# Reading a nanobody interface on an XRE-family protein

The starting design is a 123-residue nanobody (VHH) with no reliably predicted position on its target, a helix-turn-helix XRE-family like protein.

Target sequence: MNKRKSCVTYLYQDSLARRMKELGVSRSELATMTGLSPCTILTACNGRPVSVRTIAKILEHLQVDPSEEDDYWGIDPV

Starting nanobody: QVKLEESGGGSVQAGGSLRLSCAASGHYINVFYVGWFRQVPGKEREGVARIIIGDGYTWYADSVRDRFTISQDNAKNTVYLQMNSLKLEDTAIYYCTLKVLTEENPSRPVRVWGQGTQVTVSS

A model of the two together, with the target as the first chain:
Amino acid sequence: MNKRKSCVTYLYQDSLARRMKELGVSRSELATMTGLSPCTILTACNGRPVSVRTIAKILEHLQVDPSEEDDYWGIDPV
Amino acid sequence: QVKLEESGGGSVQAGGSLRLSCAASGHYINVFYVGWFRQVPGKEREGVARIIIGDGYTWYADSVRDRFTISQDNAKNTVYLQMNSLKLEDTAIYYCTLKVLTEENPSRPVRVWGQGTQVTVSS
């Protein structure tokens, strides 16, 4: 299956903040856990555009089940 | 609209292998990922594996990691789940699922489910 069109994807700030609080994970710790740059983590945590791969890495390390991922991220049309 | 067709399910003895296929057809703007879920009757559906379309990044549930492999064939619009070293606890209905953007609602992605295919592992 092929990707046909670029879209802007982002993590919902409230959902992400709640999950990080539940696990006691700081932004700095999240960068370490995922191997993502601090700039990428800041972008993600502020609800700004990040790739689906970045979203997947973050949710995986926050132990979010794939069945629940739809509660964490969305798209905006470009 | 978008249709999913699963195949490859069946019965196998413990330690055996099966390969599930999921073929997508229909009209869509974008596919974000394809995944496999499974459900044992009376329990909630659980995620098994997922592949991000485009760069091929994969995720696996801990219970299947190193035994199952998800892969894609973009030319055939098909995603596969290779299941090796099958265990009794892998017995379930396996569902293929997509996260897609359709022209009906181009600002809101939807999840599409297949009909499911039974996998039965016996001793």
């Amino acid at each position: 299956m092929n990707k046909r069109k670029s879209c802007v994807t982002y993590l919902y700030q409230d959902s992400l903040a709640r999950r990080m609080k539940e696990l006691g994970v700081s932004r700095s710790e999240l960068a370490t856990m995922t191997g993502l740059s601090p700039c990428t983590i800041l972008t993600a945590c502020n609800g700004r555009p990040v790739s689906v791969r970045t979203i997947a890495k973050i949710l995986e390390h926050l132990q979010v089940d794939p069945s629940e991922e739809d509660d964490y991220w969305g798209i905006d049309p470009v | 609209q978008v249709k999913l067709e699963e195949s490859g399910g069946g019965s196998v003895q413990a330690g055996g292998s099966l390969r599930l296929s999921c073929a997508a057809s229909g009209h869509y703007i974008n596919v974000f990922y394809v995944g496999w879920f499974r459900q044992v009757p009376g329990k909630e559906r659980e995620g098994v594996a997922r592949i991000i379309i485009g760069d091929g990044y994969t995720w696996y549930a801990d219970s299947v990691r190193d035994r199952f492999t998800i892969s894609q064939d973009n030319a055939k619009n098909t995603v596969y789940l290779q299941m090796n070293s099958l265990k009794l606890e892998d017995t379930a209905i396996y569902y293929c699922t997509l996260k897609v953007l359709t022209e009906e609602n181009p600002s809101r992605p939807v999840r599409v489910w297949g009909q499911g295919t039974q996998v039965t592992v016996s001793s």

None of these binders was made or assayed, so every structure and binding effect is a prediction. Residues are numbered sequentially along each chain, without an antibody numbering scheme. Each trial mutates the current lead, the best design so far.

## Trial 1

The CDR3 mutations p.Lys99Arg/p.Ser107Asp/p.Pro109Leu give a large predicted gain and are carried forward. The nanobody now has a defined pose. Its Arg99 packs against target Asp70 and Trp73, forming a salt bridge to the former and a hydrogen bond to the latter's backbone. Binder Leu109 lies against target Trp73, Gly74 and Ile75, and Asp107 against target Pro77. Arginine's branched, charged tip and leucine's nonpolar surface plausibly suit these partners, though no mutation can be credited alone.

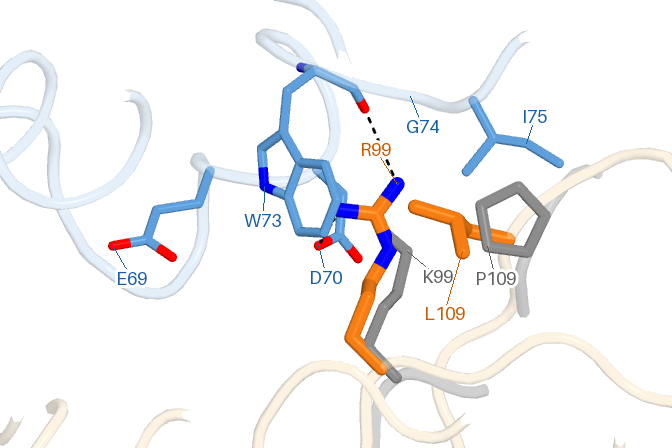
Mutations p.Lys99Arg/p.Pro109Leu near target Asp70, Trp73 and Ile75, with old side chains gray, new ones orange and target residues blue. Each close-up shows one of several predicted models, with close polar atoms joined by dashes; the text counts only contacts that most of the models share.

## Trial 2

With p.Tyr57Gly/p.Asp107Ser, the design ranks far lower and loses its defined pose. In the current lead, Tyr57 of CDR2 rests on target Arg53, Ala56 and Lys57 and hydrogen-bonds to Glu60. Glycine offers neither ring nor hydroxyl to this helix, a likely cost. Replacing Asp107 also alters the contact with target Pro77.

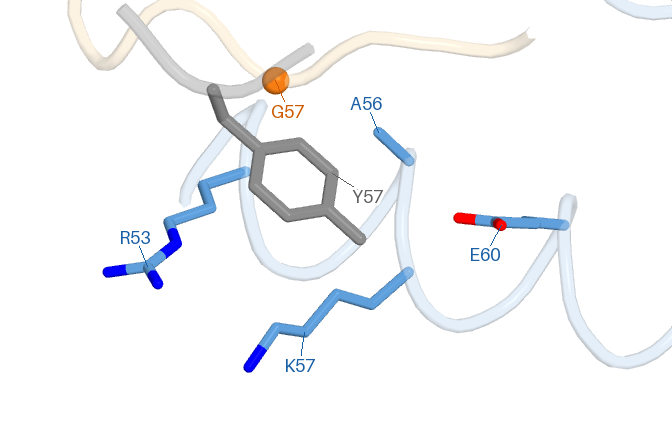
Mutation p.Tyr57Gly beside target Arg53, Ala56, Lys57 and Glu60.

## Trial 3

The combination p.Phe32Leu/p.Arg50Phe/p.Asp55Ser is predicted to impair binding severely, leaving no reliable placement. Phe32 of CDR1 normally packs among target Cys7, Thr9, Val52, Trp73 and Ile75, a largely nonpolar patch that leucine may fill less well. The CDR2 mutations remove the charges behind salt bridges from binder Arg50 to target Glu69 and from binder Asp55 to target Arg53.

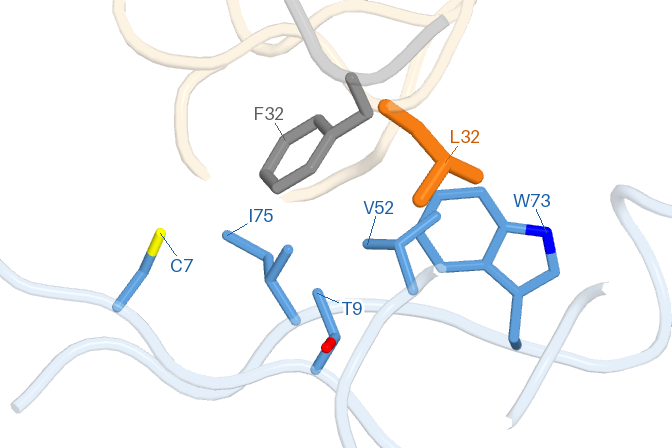
Mutation p.Phe32Leu, laid onto the earlier design's pose, among target Cys7, Thr9, Val52, Trp73 and Ile75.

## Trial 4

A large predicted loss follows p.Asn30Thr/p.Arg50Tyr/p.Tyr57His, and the pose becomes uncertain. Asn30 of CDR1 only grazes target Arg4 and Cys7, so the CDR2 changes are likelier causes. Tyrosine at binder position 50 cannot form a salt bridge with target Glu69, and histidine at 57 may be too short to keep the hydrogen bond to target Glu60.

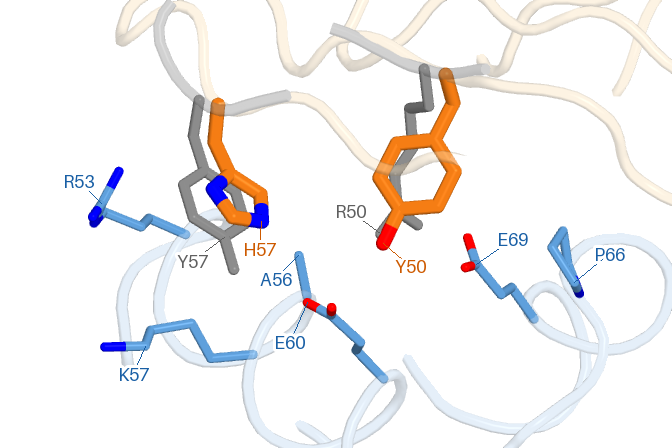
Mutations p.Arg50Tyr/p.Tyr57His near target Arg53, Lys57, Glu60 and Glu69.

## Trial 5

The pair p.Asn30Thr/p.Arg99Leu is predicted to destabilize the complex greatly, and no dependable pose emerges. Leucine can reproduce neither Arg99's salt bridge to target Asp70 nor its hydrogen bond to the target's Trp73 backbone. This suggests that position 99 needs more than nonpolar bulk, although Thr30 may share the blame.

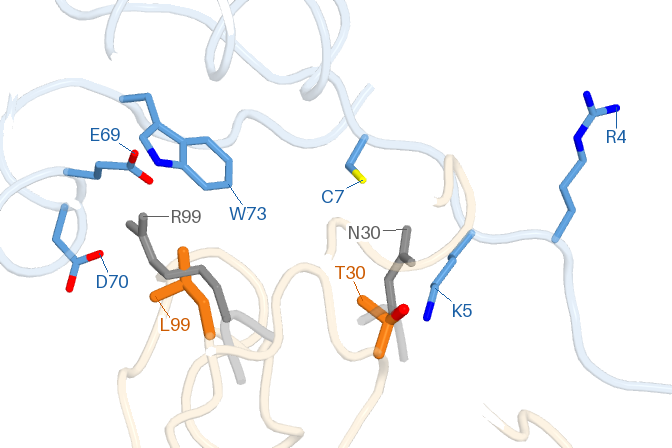
Mutations p.Asn30Thr/p.Arg99Leu with target Arg4, Cys7, Asp70 and Trp73.

## Trial 6

The variant p.Asn30Asp/p.Phe32His/p.Arg50Lys ranks far lower and cannot be placed with confidence. Histidine brings a polar ring to the nonpolar patch that binder Phe32 occupies. Lysine keeps the charge facing target Glu69 but has less reach and hydrogen-bonding capacity than arginine. Either could matter, as could the new negative charge near target Arg4.

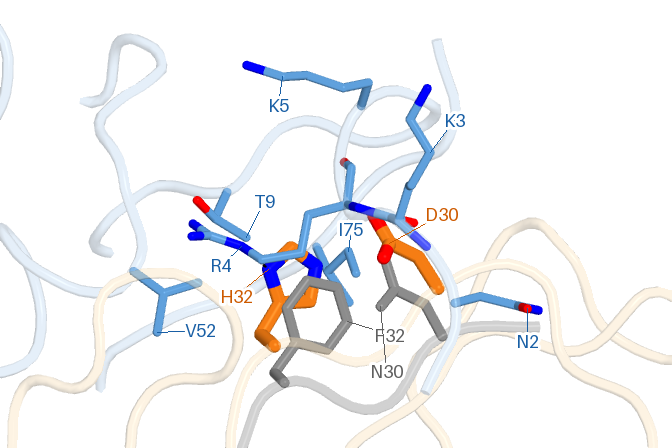
Mutations p.Asn30Asp/p.Phe32His near target Arg4, Lys5, Thr9, Val52 and Ile75.

## Trial 7

The single CDR3 mutation p.Pro106Glu leaves the ranking essentially unchanged and is not kept. Proline and glutamate both merely brush target Ile75. Since such different side chains fare alike, this position probably contributes little to the interface.

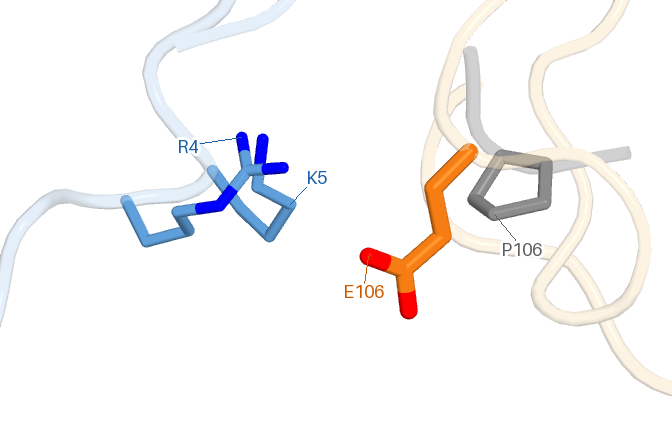
Mutation p.Pro106Glu with target Arg4 and Lys5.

## Trial 8

Also in CDR3, p.Val110Ile is predicted to improve binding and joins the current lead. Neither side chain makes lasting contact with the target, so direct contacts do not explain the gain. The extra carbon might help support the loop's conformation.

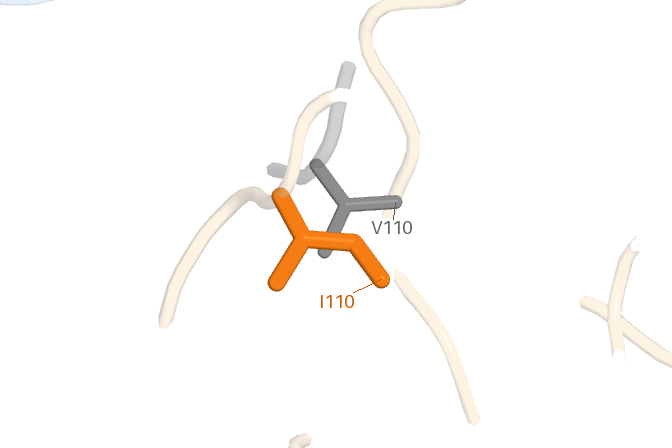
Mutation p.Val110Ile, with no target residue close enough to draw.

## Trial 9

Introducing p.Asn30Arg/p.Ile53Thr/p.Asp107Ser brings a large predicted loss, with no settled pose. In the current lead, Asn30 packs against target Arg4 and Lys5 and hydrogen-bonds to the Lys5 backbone. Arginine may be repelled by this positively charged stretch. The other replaced residues make only light contact: binder Ile53 with target Asn2 and Arg4, and binder Asp107 with target Ile75 and Asp76.

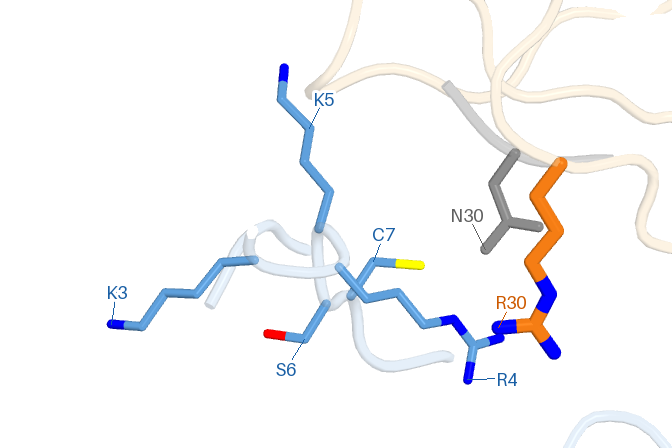
Mutation p.Asn30Arg beside target Lys3, Arg4, Lys5 and Cys7.

## Trial 10

The design carrying p.Gly54Leu/p.Trp59Ser/p.Asp107His ranks far lower, and its placement is unresolved. Trp59 of CDR2 covers target Glu60 and Pro66, a surface that serine is probably too small to span. Binder Gly54 has no persistent target contact, but leucine there could strain the loop. The effect of His107 cannot be separated from these.

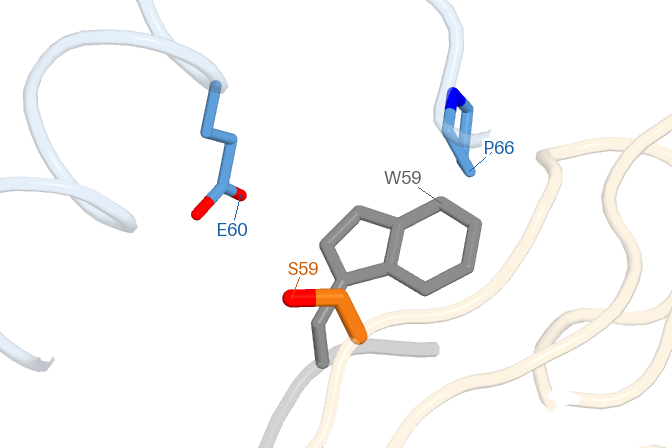
Mutation p.Trp59Ser facing target Glu60 and Pro66.

## Trial 11

On its own, p.Arg111Lys in CDR3 is predicted to impair binding sharply. Lysine keeps the salt bridge to target Asp70, yet contacts disappear elsewhere. Binder Ile52 no longer packs on target Arg53, nor binder Tyr57 on target Glu60, and Arg99 loses its hydrogen bond to the target's Trp73 backbone. Charge alone thus seems insufficient, and arginine's shape may help hold the wider interface in position.

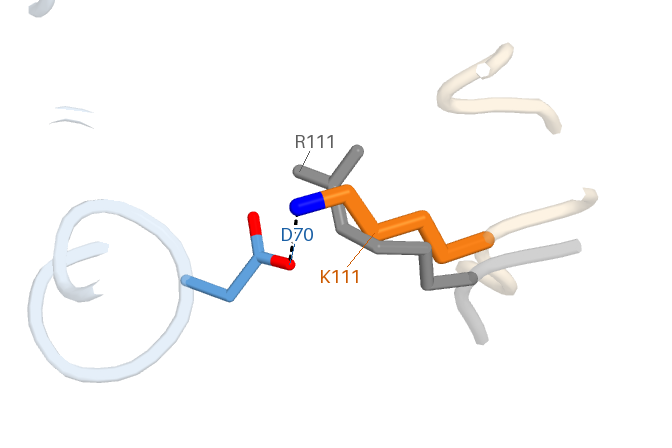
Mutation p.Arg111Lys opposite target Asp70.

## Trial 12

Together, p.Asn30Ser/p.Leu109Pro produce a large predicted loss. Ser30 gives up the contacts with target Arg4 and Lys5 and just grazes Cys7. Pro109 keeps target Ile75 but loses Trp73 and Gly74. Although binder Arg99 gains packing on target Ile75, Phe32 loses target Trp73, and both Arg50's salt bridge and Tyr57's packing with target Glu60 disappear. The smaller side chains may let the whole interface shift.

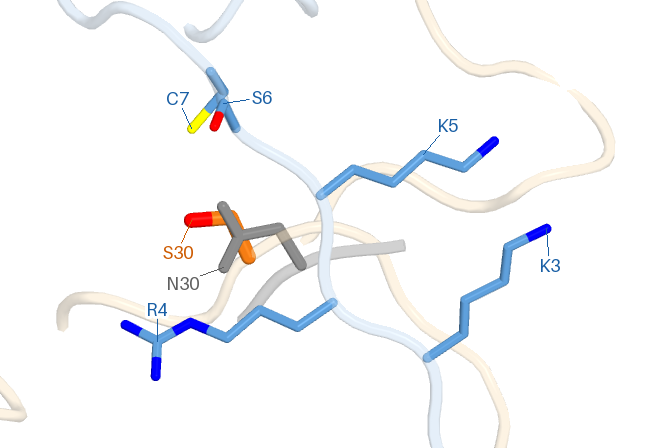
Mutation p.Asn30Ser near target Arg4, Lys5 and Cys7.

## Trial 13

The set p.His27Tyr/p.Val31Ile/p.Arg50Met is predicted to destabilize the complex markedly, leaving the pose undefined. In CDR1, His27 has no regular target contact and Val31 only skims target Arg4. Binder Arg50, however, bridges target Glu60 and Glu69 in the current lead. Methionine is long but uncharged, so losing those salt bridges is the most plausible cause.

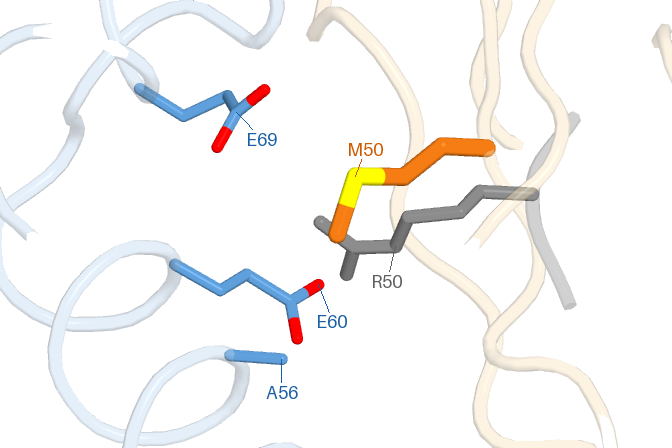
Mutation p.Arg50Met near target Ala56, Glu60 and Glu69.

## Trial 14

With p.Asn30Tyr/p.Ile52Leu/p.Arg108Leu, the ranking holds about level, and the current lead stays. Tyr30 packs on target Asn2 and Lys5 but lacks asparagine's hydrogen bond. Binder Leu52 preserves the packing on target Val52 and Arg53, while position 108 still only brushes target Ile75.

Elsewhere, binder Val31 gains a backbone hydrogen bond to target Asn2, and Phe32 trades target Cys7 for Lys5. Binder Arg99 loses its hydrogen bond to target Trp73, and Leu109 its contact with target Gly74. These changes may roughly cancel.

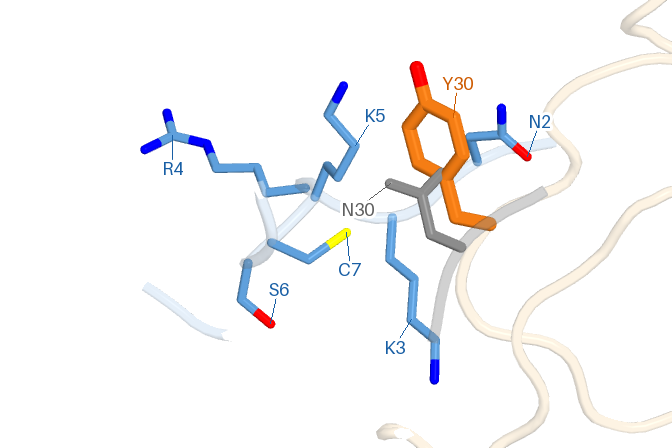
Mutation p.Asn30Tyr beside target Asn2, Arg4 and Lys5.

## Trial 15

The mutations p.Phe32Ile/p.Arg50Thr/p.Leu109Thr rank the design far lower, with no trustworthy pose. Binder Phe32 and Leu109 both pack on target Trp73 and Ile75, and their shorter, branched replacements probably cover that patch poorly. Thr50 also lacks the charge to pair with target Glu60 and Glu69.

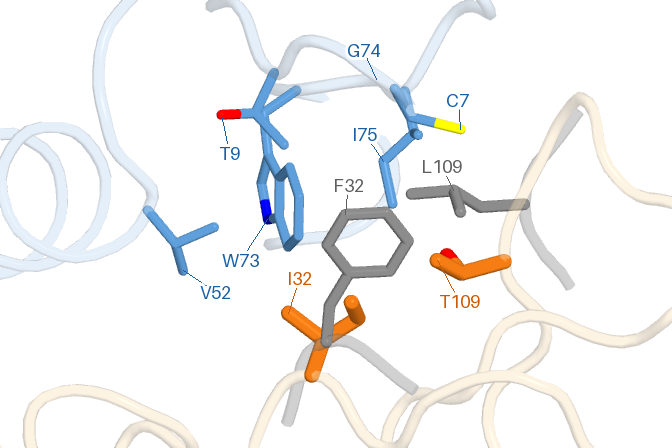
Mutations p.Phe32Ile/p.Leu109Thr around target Val52, Trp73, Gly74 and Ile75.

## Trial 16

The pair p.Tyr33Thr/p.Asp107Gly yields a predicted gain and is carried forward. Thr33 of CDR1 packs on target Trp73 as tyrosine did, and Gly107 keeps the light touch on target Ile75 and Asp76. Binder Arg111 gains packing on target Asp70, while Phe32 loses target Val52 and Leu109 loses target Gly74.

These contacts do not clearly explain the gain. Less bulk at 33 may ease the fit, or removing a negative charge near target Asp76 may help. Either way, Asp107 is dispensable here, so its replacement need not have caused the earlier losses.

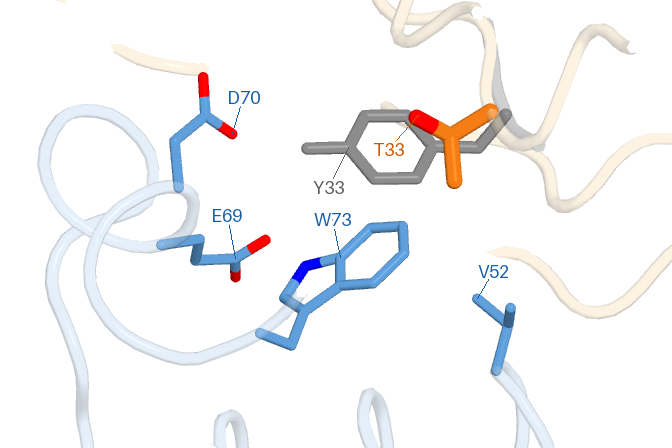
Mutation p.Tyr33Thr near target Val52, Glu69, Asp70 and Trp73.

## Trial 17

Finally, p.Asn30Trp/p.Val34Leu/p.Asp55Gly is predicted to impair binding greatly. Trp30 turns glancing contacts into packing on target Asn2, Lys5 and Cys7, and binder position 34 still just grazes target Met1. Gly55 gives up the packing and salt bridge with target Arg53 and only skims target Val52. Binder Ile52 also loses target Arg53, Ile29 loses target Lys5, and Arg50 loses its bridge to target Glu60. A weakened CDR2 grip probably outweighs anything tryptophan adds.

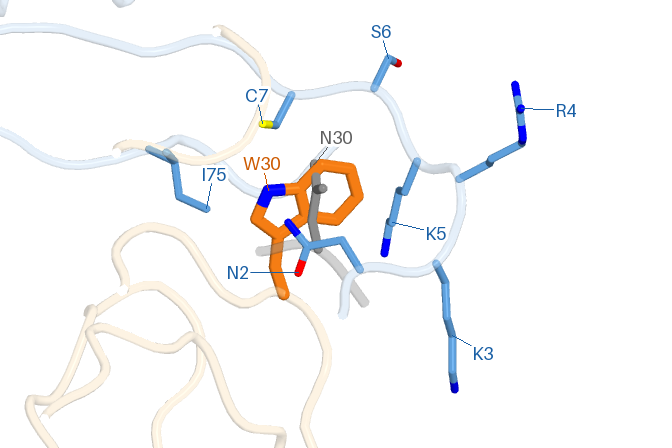
Mutation p.Asn30Trp beside target Asn2, Lys5 and Cys7.

## What the target wants

The best design comes from trial 16 and differs from the start by p.Tyr33Thr/p.Lys99Arg/p.Ser107Gly/p.Pro109Leu/p.Val110Ile. It ranks far higher than the start and has a confidently predicted interface.

Final nanobody: QVKLEESGGGSVQAGGSLRLSCAASGHYINVFTVGWFRQVPGKEREGVARIIIGDGYTWYADSVRDRFTISQDNAKNTVYLQMNSLKLEDTAIYYCTLRVLTEENPGRLIRVWGQGTQVTVSS

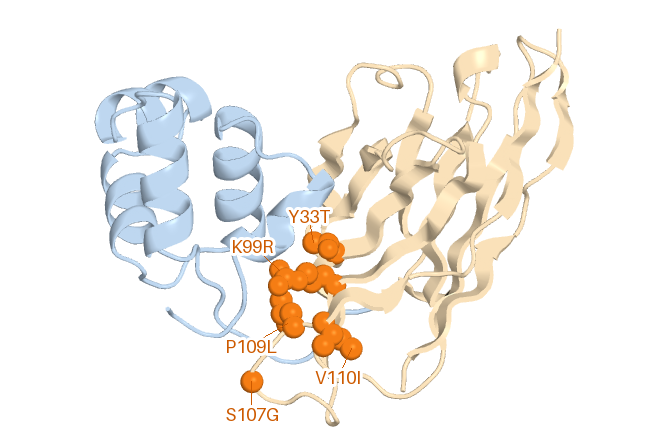
The final complex, with the target pale blue, the binder pale orange and side chains that differ from the start as orange spheres.

The predictions favor arginines facing the target's acidic helical residues: binder Arg50 against Glu60 and Glu69, and binder Arg99 and Arg111 against Asp70. They also favor an acidic side chain at binder position 55, opposite target Arg53.

Around these charges, the models favor aromatic and aliphatic packing. Binder Phe32 and Leu109 cover target Trp73 and Ile75, helped by Thr33 and Leu101. Binder Tyr57 and Trp59 lie along the target surface from Arg53 to Pro66, and isoleucine or leucine at binder position 52 meets target Val52 and Arg53. Framework residues add to this, with Phe37 on target Pro66 and Ser67, and Ala24, Asn77 and Val79 around target Met1. Away from the target, isoleucine is preferred to valine at 110.

The predictions argue against neutralizing the salt bridges, shrinking the large aromatics at 32, 57 and 59, or placing positive charge near target Arg4 and Lys5, although this evidence comes from combined mutations. The clearest warning is at binder position 111, where even lysine in place of arginine brings a large predicted loss.